# Reading a nanobody interface with a bacterial DUF7718 domain

The target, a bacterial DUF7718 domain-containing protein: MEYKSYVHMLTPTDRKRYQHLREGKKISGFVVQYETKIGDKWYPVVRYDTAHGVAHKDVLNHRGLREKVMLGEMDYKEALNLADVDIRENWTSYRAQFLRRMGKSTTPP

The starting binder, a nanobody (VHH): DVQLQASGGGSVQAGGSLRLSCVASQNIRRILYLGWYRQVPGSQRERVALITNFYSEYAGSVEGRFTISRDNAKNSIYLQMNNLKPEDSAVYYCRAAGPRRYWGQGTQVTVSS

A model of the two together, with the target as the first chain:
Amino acid sequence: MEYKSYVHMLTPTDRKRYQHLREGKKISGFVVQYETKIGDKWYPVVRYDTAHGVAHKDVLNHRGLREKVMLGEMDYKEALNLADVDIRENWTSYRAQFLRRMGKSTTPP
Amino acid sequence: DVQLQASGGGSVQAGGSLRLSCVASQNIRRILYLGWYRQVPGSQRERVALITNFYSEYAGSVEGRFTISRDNAKNSIYLQMNNLKPEDSAVYYCRAAGPRRYWGQGTQVTVSS
Repeated sequence: MEYKSYVHMLTPTDRKRYQHLREGKKISGFVVQYETKIGDKWYPVVRYDTAHGVAHKDVLNHRGLREKVMLGEMDYKEALNLADVDIRENWTSYRAQFLRRMGKSTTPP
Repeated sequence: DVQLQASGGGSVQAGGSLRLSCVASQNIRRILYLGWYRQVPGSQRERVALITNFYSEYAGSVEGRFTISRDNAKNSIYLQMNNLKPEDSAVYYCRAAGPRRYWGQGTQVTVSS
């Protein structure tokens, strides 16, 4: 059973965090998360993980509320690659959406 | 193989509190998912709480009353159970998720009316 954990900085204030577990050649579980730093705090923005026995994606707001995106049943190696590609290509869009929702949370009178 | 030792069960009246502990034999930072499960005789085990290095999650029936936490230095996770109800009576187990399922010993929680 092999465990790997690493952080890839996209900018000084944006990062991907990975953790995955392998048994032989099979990916048996993972978490991949894009985070952005606002002030002194890192916020999770998009997360892919296998916590429920299948791969799924969460899009989060600044309060930690999750919008689940179903991926269907998928091989975990394929899902891990999808997660990596999606975050690498789209993190700026996810950040923009996150910041817009954060602004919308400021309740008008 | 990860070995898990659950403790802290007991009897309490409804509305009371208990704190369960689970000590792992290996570094819990290298375990993707750690969780508390419970089982009433004749039923399947259900997950009541999950903790990862990134977040915690709860079953709807315990949200707001139970809190899972971890202490990486002690290789331990905890379940703080507040406002206990008779339907919370069960044997509680902790488990490390991964390619192999490793069940710790259960600890009995009994909540009386």

The site lies mostly on the target's strands, including Y3, Q19, L21, V31, R47, D49 and R66, with a loop contributing T50, A51 and H52. Numbering is sequential along each chain, without an antibody scheme. All structures and outcomes here are computed, and none has been checked by experiment. Each round makes one or more swaps in the incumbent, the best design so far.

Round 1. The swaps are L32→V/S56→A. In the binder's CDR1, L32 rests against target Q19, L21 and G29, while in CDR2 the backbone of S56 hydrogen-bonds to target R66. The pair renders the binder less sticky in the prediction, and no reliable pose emerges. Alanine keeps the backbone groups, so the shorter reach of valine is the likelier cause, though neither swap is tested alone.

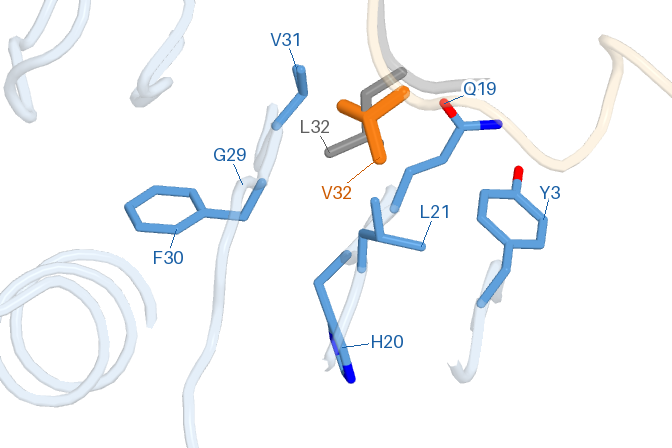
L32→V near target Q19, L21 and G29, with the old side chain gray, the new one orange and target residues blue. Here and below, any dashes link polar atoms that lie close in one sampled model; the text follows the consensus of the predictions, so the two can differ.

Round 2. R30→M/L32→F/F54→Q changes the binder's contact with target Y3, its leucine beside target L21, and a CDR2 ring lying across target R17, Q19, V31 and Q33. This form is predicted to perform worse than the incumbent, and its placement is uncertain. Phenylalanine may crowd the leucine's space, or glutamine may cover the strands less well than a ring.

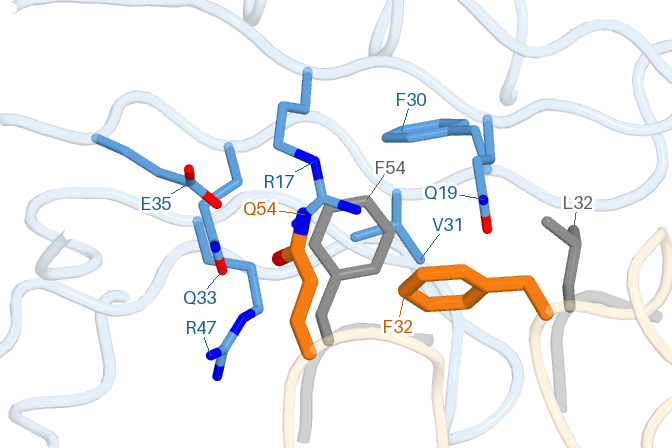
F54→Q and L32→F, overlaid on the earlier pose, near target R17, Q19, V31 and Q33.

Round 3. Y33→F removes a hydroxyl from CDR1. The tyrosine sits against target V31, T50 and A51, hydrogen-bonding to T50 and to the backbone of F30, T50 and A51. The swap greatly strengthens predicted binding and is carried forward. Phenylalanine keeps the packing without the hydrogen bonds, while binder Y55 loses touch with target R66 and binder P99 with target M1. The contacts alone do not explain the gain. Perhaps burying the hydroxyl costs more, in lost water or awkward geometry, than its bonds repay.

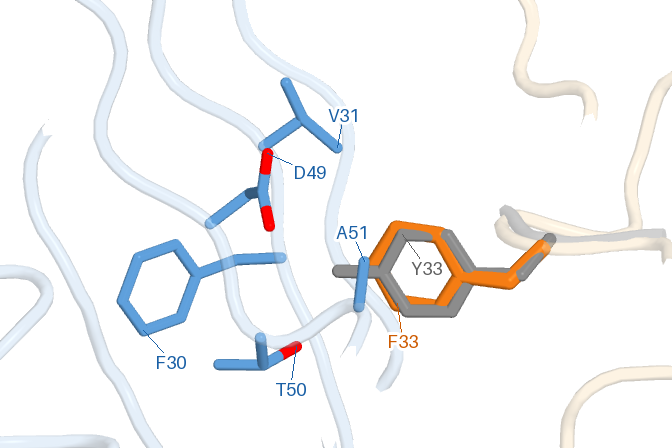
Y33→F beside target V31, T50 and A51.

Round 4. L32→W/Y55→R replaces the binder leucine, now touching target Q19, H20, L21, G29 and F30, and a CDR2 tyrosine that lies against target R47 and D49 and hydrogen-bonds to D49. Predicted binding deteriorates sharply versus the incumbent, with no dependable pose. Tryptophan may be too bulky, and arginine, although it could pair with target D49, would bring positive charge close to target R47.

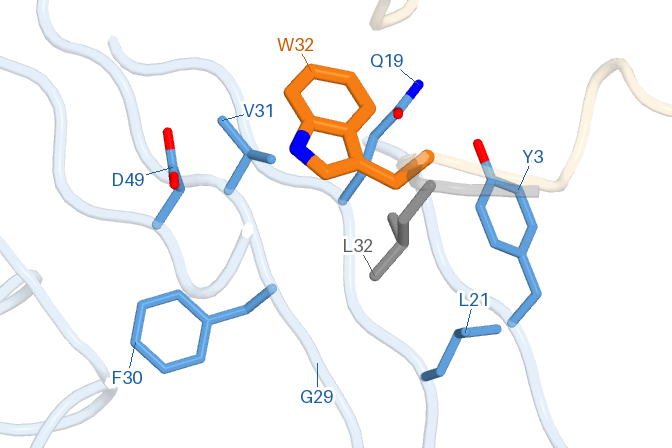
L32→W, overlaid on the earlier pose, near target Q19, L21, G29 and F30.

Round 5. In R29→E/F33→Y/F54→L, binder R29 starts with a backbone hydrogen bond to target Y3, F33 with packing against target V31, T50 and A51, and F54 with its spread from target R17 to Q33. The swaps leave the binder far less sticky in the model, and it finds no convincing position. Restoring the hydroxyl presumably undoes the earlier gain, but the starting design docks with that tyrosine, so the other swaps probably contribute.

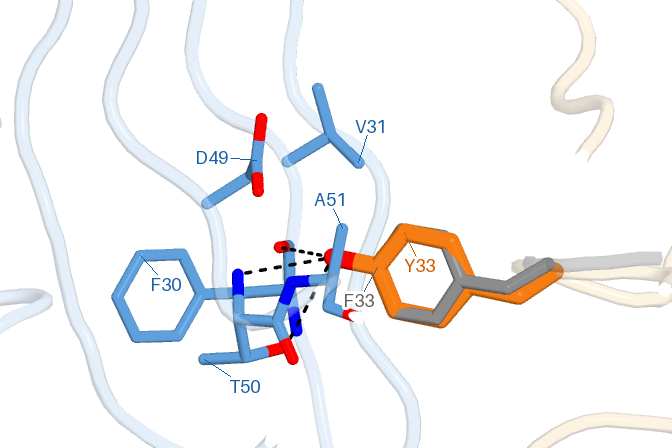
F33→Y near target F30, V31, T50 and A51.

Round 6. F33→W/N53→Y enlarges both the binder ring beside target V31, T50 and A51 and the CDR2 asparagine that touches and hydrogen-bonds to target Q19. Against the target, this form is expected to perform far worse than the incumbent. No trustworthy pose results. Either larger ring could hold the surfaces apart, and tyrosine is unlikely to reproduce the short amide's hydrogen bond.

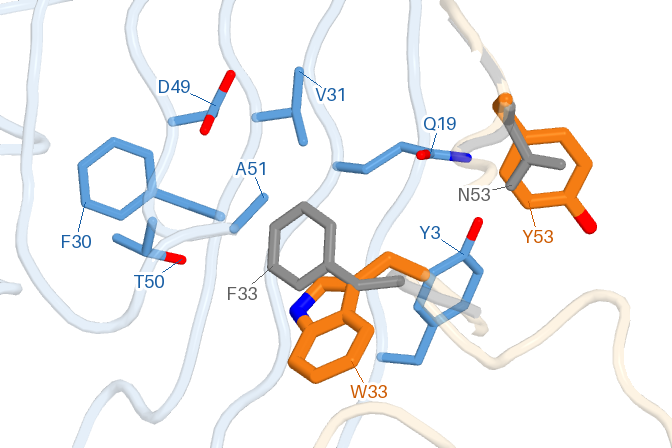
F33→W and N53→Y near target Q19, V31, T50 and A51.

Round 7. A97→D/P99→G alters two residues in the binder's CDR3, neither in steady contact with the target. The pair strengthens predicted binding, and both swaps are kept. D97 still makes no lasting contact, and G99 only grazes target M1, L21 and S28. So little contact hardly explains the gain. Trading rigid proline for flexible glycine may let the loop settle better, but the aspartate could also matter.

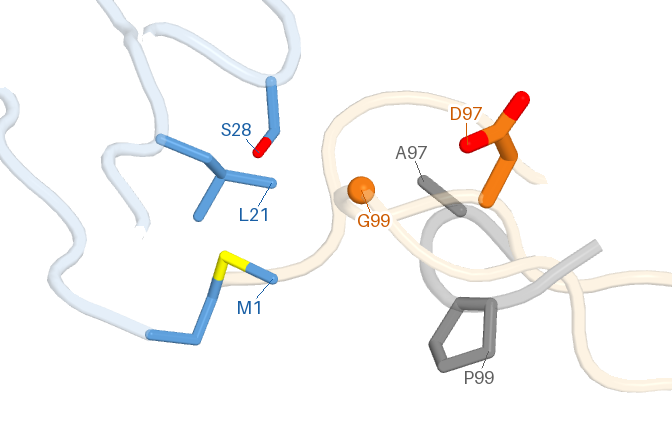
P99→G and A97→D near target M1, L21 and S28, with the old binder overlaid on the new pose.

Round 8. Next comes R30→E/G98→R/R101→I. Binder R30 leans on target Y3, while in CDR3, G98 brushes target M1 and L21 and R101 has no stable partner. Computed binding improves over the incumbent, and all three swaps are carried forward. E30 still leans on target Y3 despite the reversed charge, I101 stays out of steady contact, and R98 now packs against target L21. Arginine's long hydrocarbon stem plausibly suits that leucine, though the credit cannot be divided.

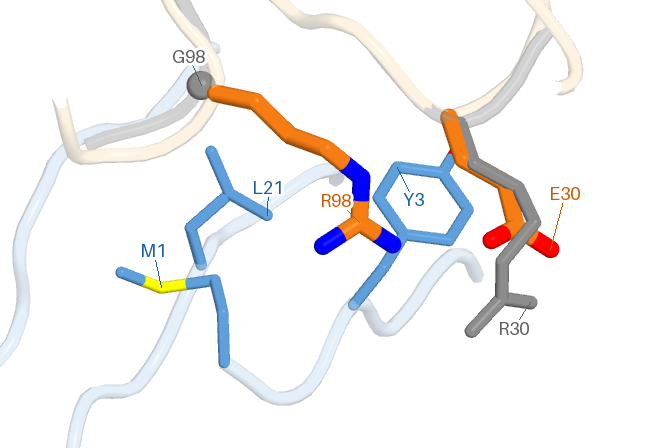
G98→R and R30→E near target M1, Y3 and L21.

Round 9. F33→Q/L50→K/R98→Y replaces the binder ring at target V31, T50 and A51, a CDR2 leucine skimming target A51, and the arginine on target L21. The modelled binder becomes far less sticky. Y98 packs against target M1 and L21, but binder Q33 only grazes target A51, and K50 only grazes A51 and H52. Binder L32 loses target F30, and binder R47 and E57 lose their hydrogen bonds to target H52. Losing the ring probably loosens the hold on this target loop.

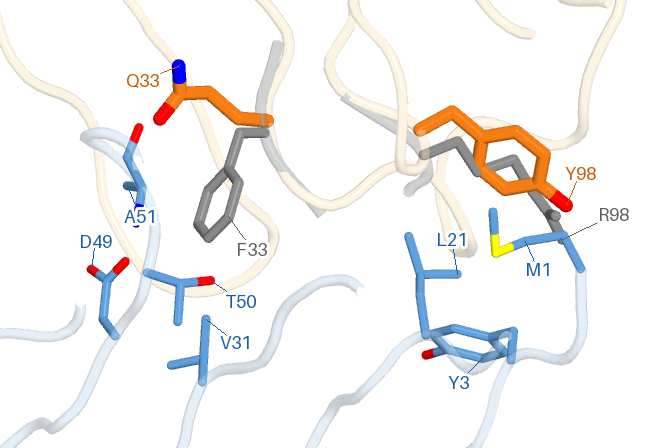
F33→Q and R98→Y near target L21, V31, T50 and A51.

Round 10. L50→F/F54→I/R98→E again changes the binder residues by target A51 and L21, along with the ring across target R17, Q19, V31 and Q33. This form is predicted to perform far worse than the incumbent. F50 presses on target A51 and I54 keeps the ring's partners, but E98 only brushes target M1, L21 and S28. The pose shifts, breaking hydrogen bonds from binder R29, N53 and E57 to target Y3, Q19 and H52, respectively. Altered shapes may keep local contacts while misaligning distant ones.

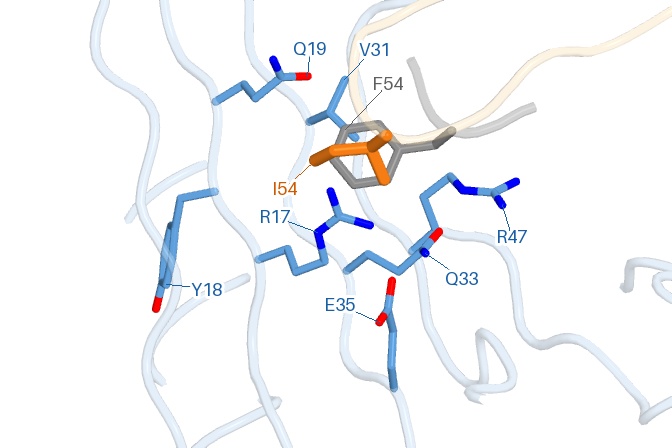
F54→I near target R17, Q19, V31 and Q33.

Round 11. F33→S/R100→A trims the binder ring beside target V31, T50 and A51, and a CDR3 arginine that forms a salt bridge with target E23 in the incumbent. The pair greatly weakens predicted binding. S33 touches target A51 and hydrogen-bonds to its backbone, while A100 merely grazes target M1. Binder L32 loses target Q19 and F30, and binder R47 its bond to target H52. The new hydrogen bond apparently cannot replace the lost packing and charge pair.

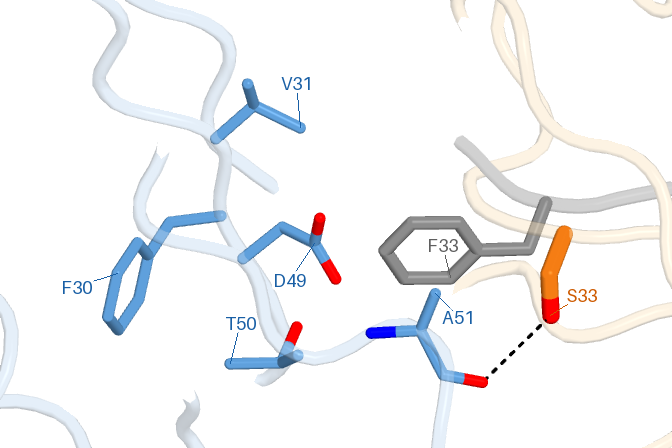
F33→S near target V31, T50 and A51.

Round 12. E57→W/R100→H exchanges two charged binder residues. E57, in CDR2, hydrogen-bonds to target H52 and pairs with target R66, and R100 pairs with target E23. Computed binding falls steeply versus the incumbent. W57 rests against target H52, and H100 makes only glancing contact with target M1 and E23. Both salt bridges are gone, which likely explains the drop: tryptophan is uncharged, and histidine is short and mostly neutral.

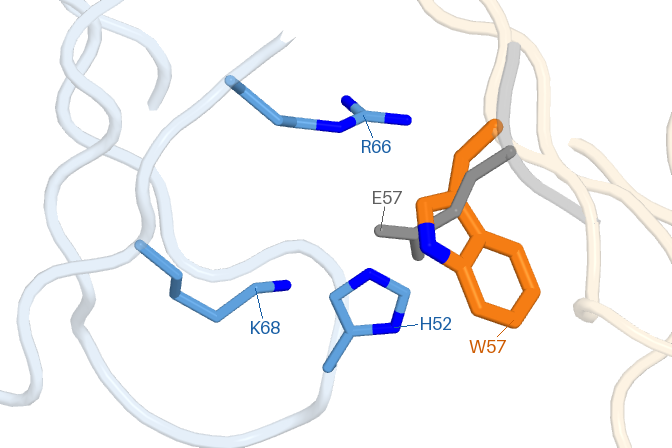
E57→W near target H52 and R66.

Round 13. L32→Y is a single swap at the binder leucine nestled among target Q19, L21, G29 and F30. It renders the binder far less sticky in the prediction, leaving no reliable pose. Here the effect belongs to one position. Target G29 has no side chain, which may leave a shallow hollow that leucine fits and a long, rigid ring does not.

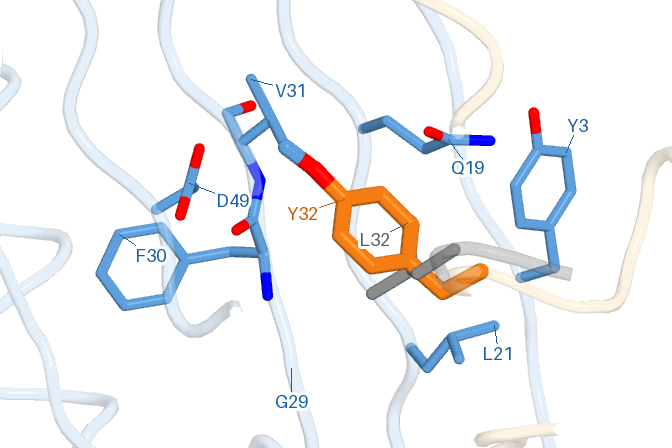
L32→Y near target Q19, L21, G29 and F30.

Round 14. L32→W/F54→W/G99→L enlarges that same binder leucine, the ring across target R17, Q19, V31 and Q33, and the glycine skimming target M1, L21 and S28. The resulting form is expected to perform far worse than the incumbent, and the model cannot place it with confidence. Crowding at binder position 32 would fit the tyrosine result, though the other swaps may add to it.

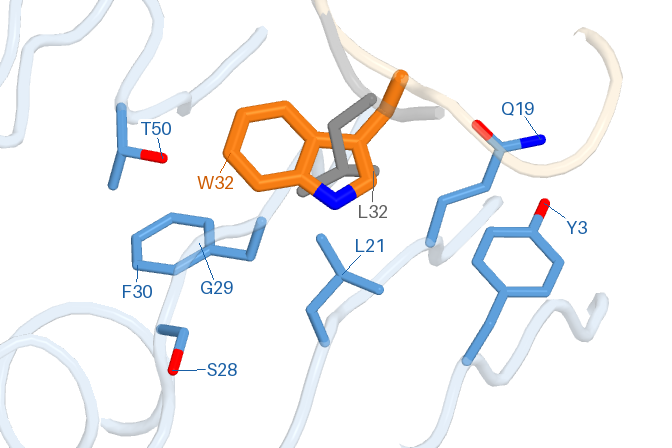
L32→W, overlaid on the earlier pose, near target Q19, L21, G29 and F30.

Round 15. G99→D alone gives an acidic side chain to the CDR3 position that lightly touches target M1, L21 and S28. It weakens predicted binding. D99 packs against target M1 and binder L32 gains target H20, but binder R100 loses its salt bridge to target E23. Aspartate may restrict the loop's shape or compete for the neighbouring arginine. Either way, added contact need not help.

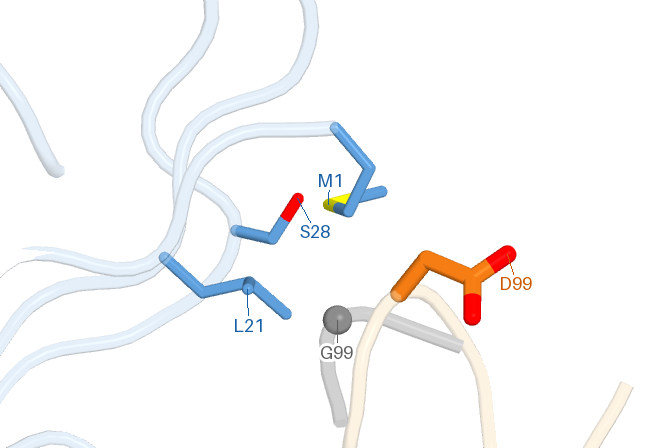
G99→D near target M1, L21 and S28.

Round 16. L32→R/Y55→M/G99→L changes the binder leucine beside target L21 and G29, the tyrosine bonded to target D49, and the glycine near target M1. Modelled binding deteriorates badly versus the incumbent, and no credible pose remains. Arginine may fit the leucine's space poorly, methionine cannot supply the tyrosine's hydroxyl, and leucine may constrain CDR3. Their effects cannot be separated.

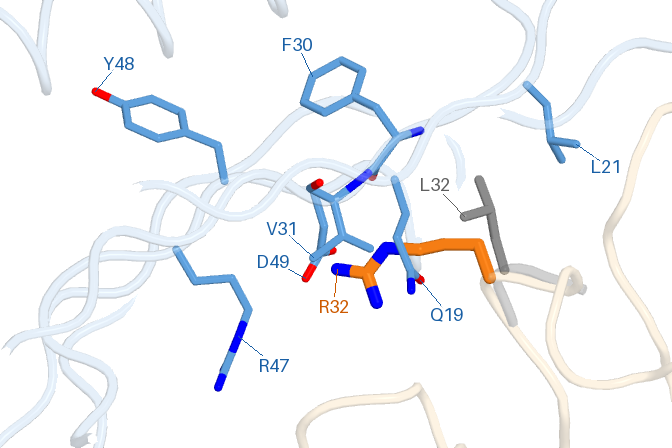
L32→R, overlaid on the earlier pose, near target Q19, L21 and F30.

Round 17. F33→L, on its own, puts another nonpolar side chain where the binder ring meets target V31, T50 and A51. The binder is predicted to be far less sticky. L33 packs only against target A51, and the salt bridge from binder R100 to target E23 also disappears. Being hydrophobic is apparently not enough, and the ring's reach and flat shape seem to matter.

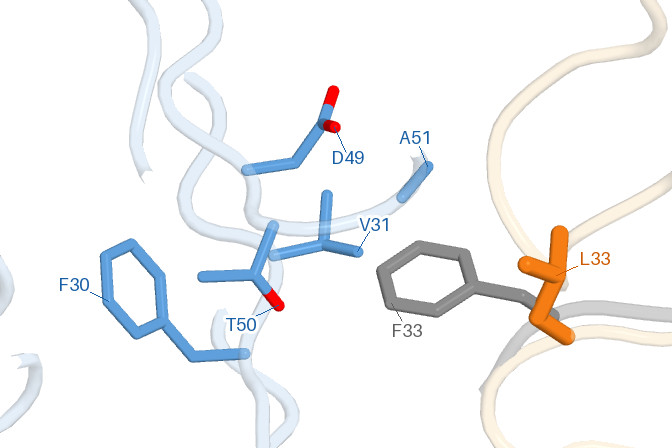
F33→L near target V31, T50 and A51.

Round 18. N53→L/Y55→T/E57→K replaces the binder's CDR2 residues that hydrogen-bond to target Q19, D49 and H52, with E57 also paired to target R66. This form is predicted to perform far worse than the incumbent and has no dependable pose. Leucine's side chain cannot hydrogen-bond, threonine probably falls short of target D49, and lysine may repel target R66. Any of these could contribute.

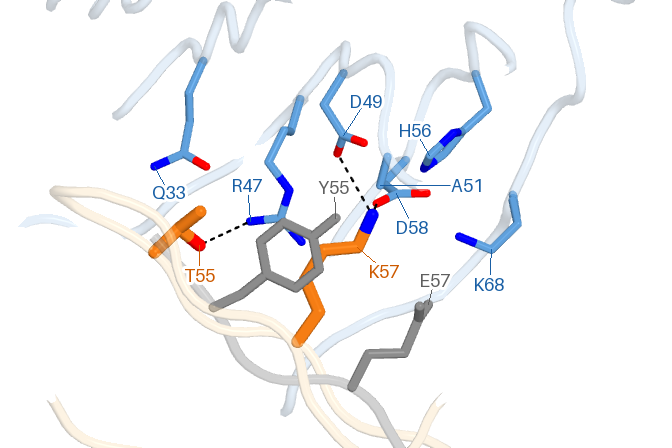
E57→K and Y55→T near target R47, D49 and A51.

The best design overall comes from round 8 and carries R30→E/Y33→F/A97→D/G98→R/P99→G/R101→I. Its modelled interface is confident, and it is predicted to bind far better than the start.

Its sequence: DVQLQASGGGSVQAGGSLRLSCVASQNIREILFLGWYRQVPGSQRERVALITNFYSEYAGSVEGRFTISRDNAKNSIYLQMNNLKPEDSAVYYCRADRGRIYWGQGTQVTVSS

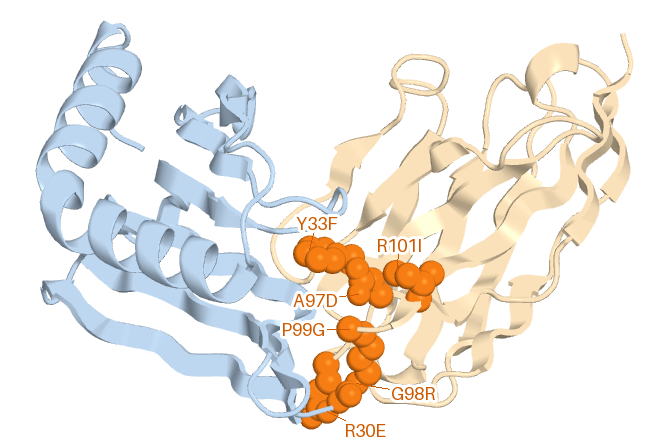
The whole final complex, with the target pale blue, the binder pale orange and the side chains that differ from the start as orange spheres.

The predictions favor a closely fitted nonpolar centre in CDR1. Binder position 33 wants phenylalanine against target V31, T50 and A51, and does better with it than with tyrosine or leucine. Position 32 wants leucine against target Q19, L21, G29 and F30. Every variant that replaces it fares worse, though only tyrosine is tested alone.

Around that centre, the evidence comes mostly from combined swaps and is less certain. In the binder's CDR2, it favors a small amide at 53 for target Q19, phenylalanine at 54 across target R17, Q19, V31 and Q33, tyrosine at 55 for target R47 and D49, and an acid at 57 for target H52 and R66. Binder R29 and E30 hold target Y3, and the binder's framework R47 bonds to target H52. In CDR3, the predictions favor arginine at 98 on target L21, glycine at 99, and arginine at 100 for target E23.

They argue against bulky rings at binder position 32, polar or undersized residues at 33, aspartate at 99, and giving up the salt bridges at 57 and 100 for extra packing.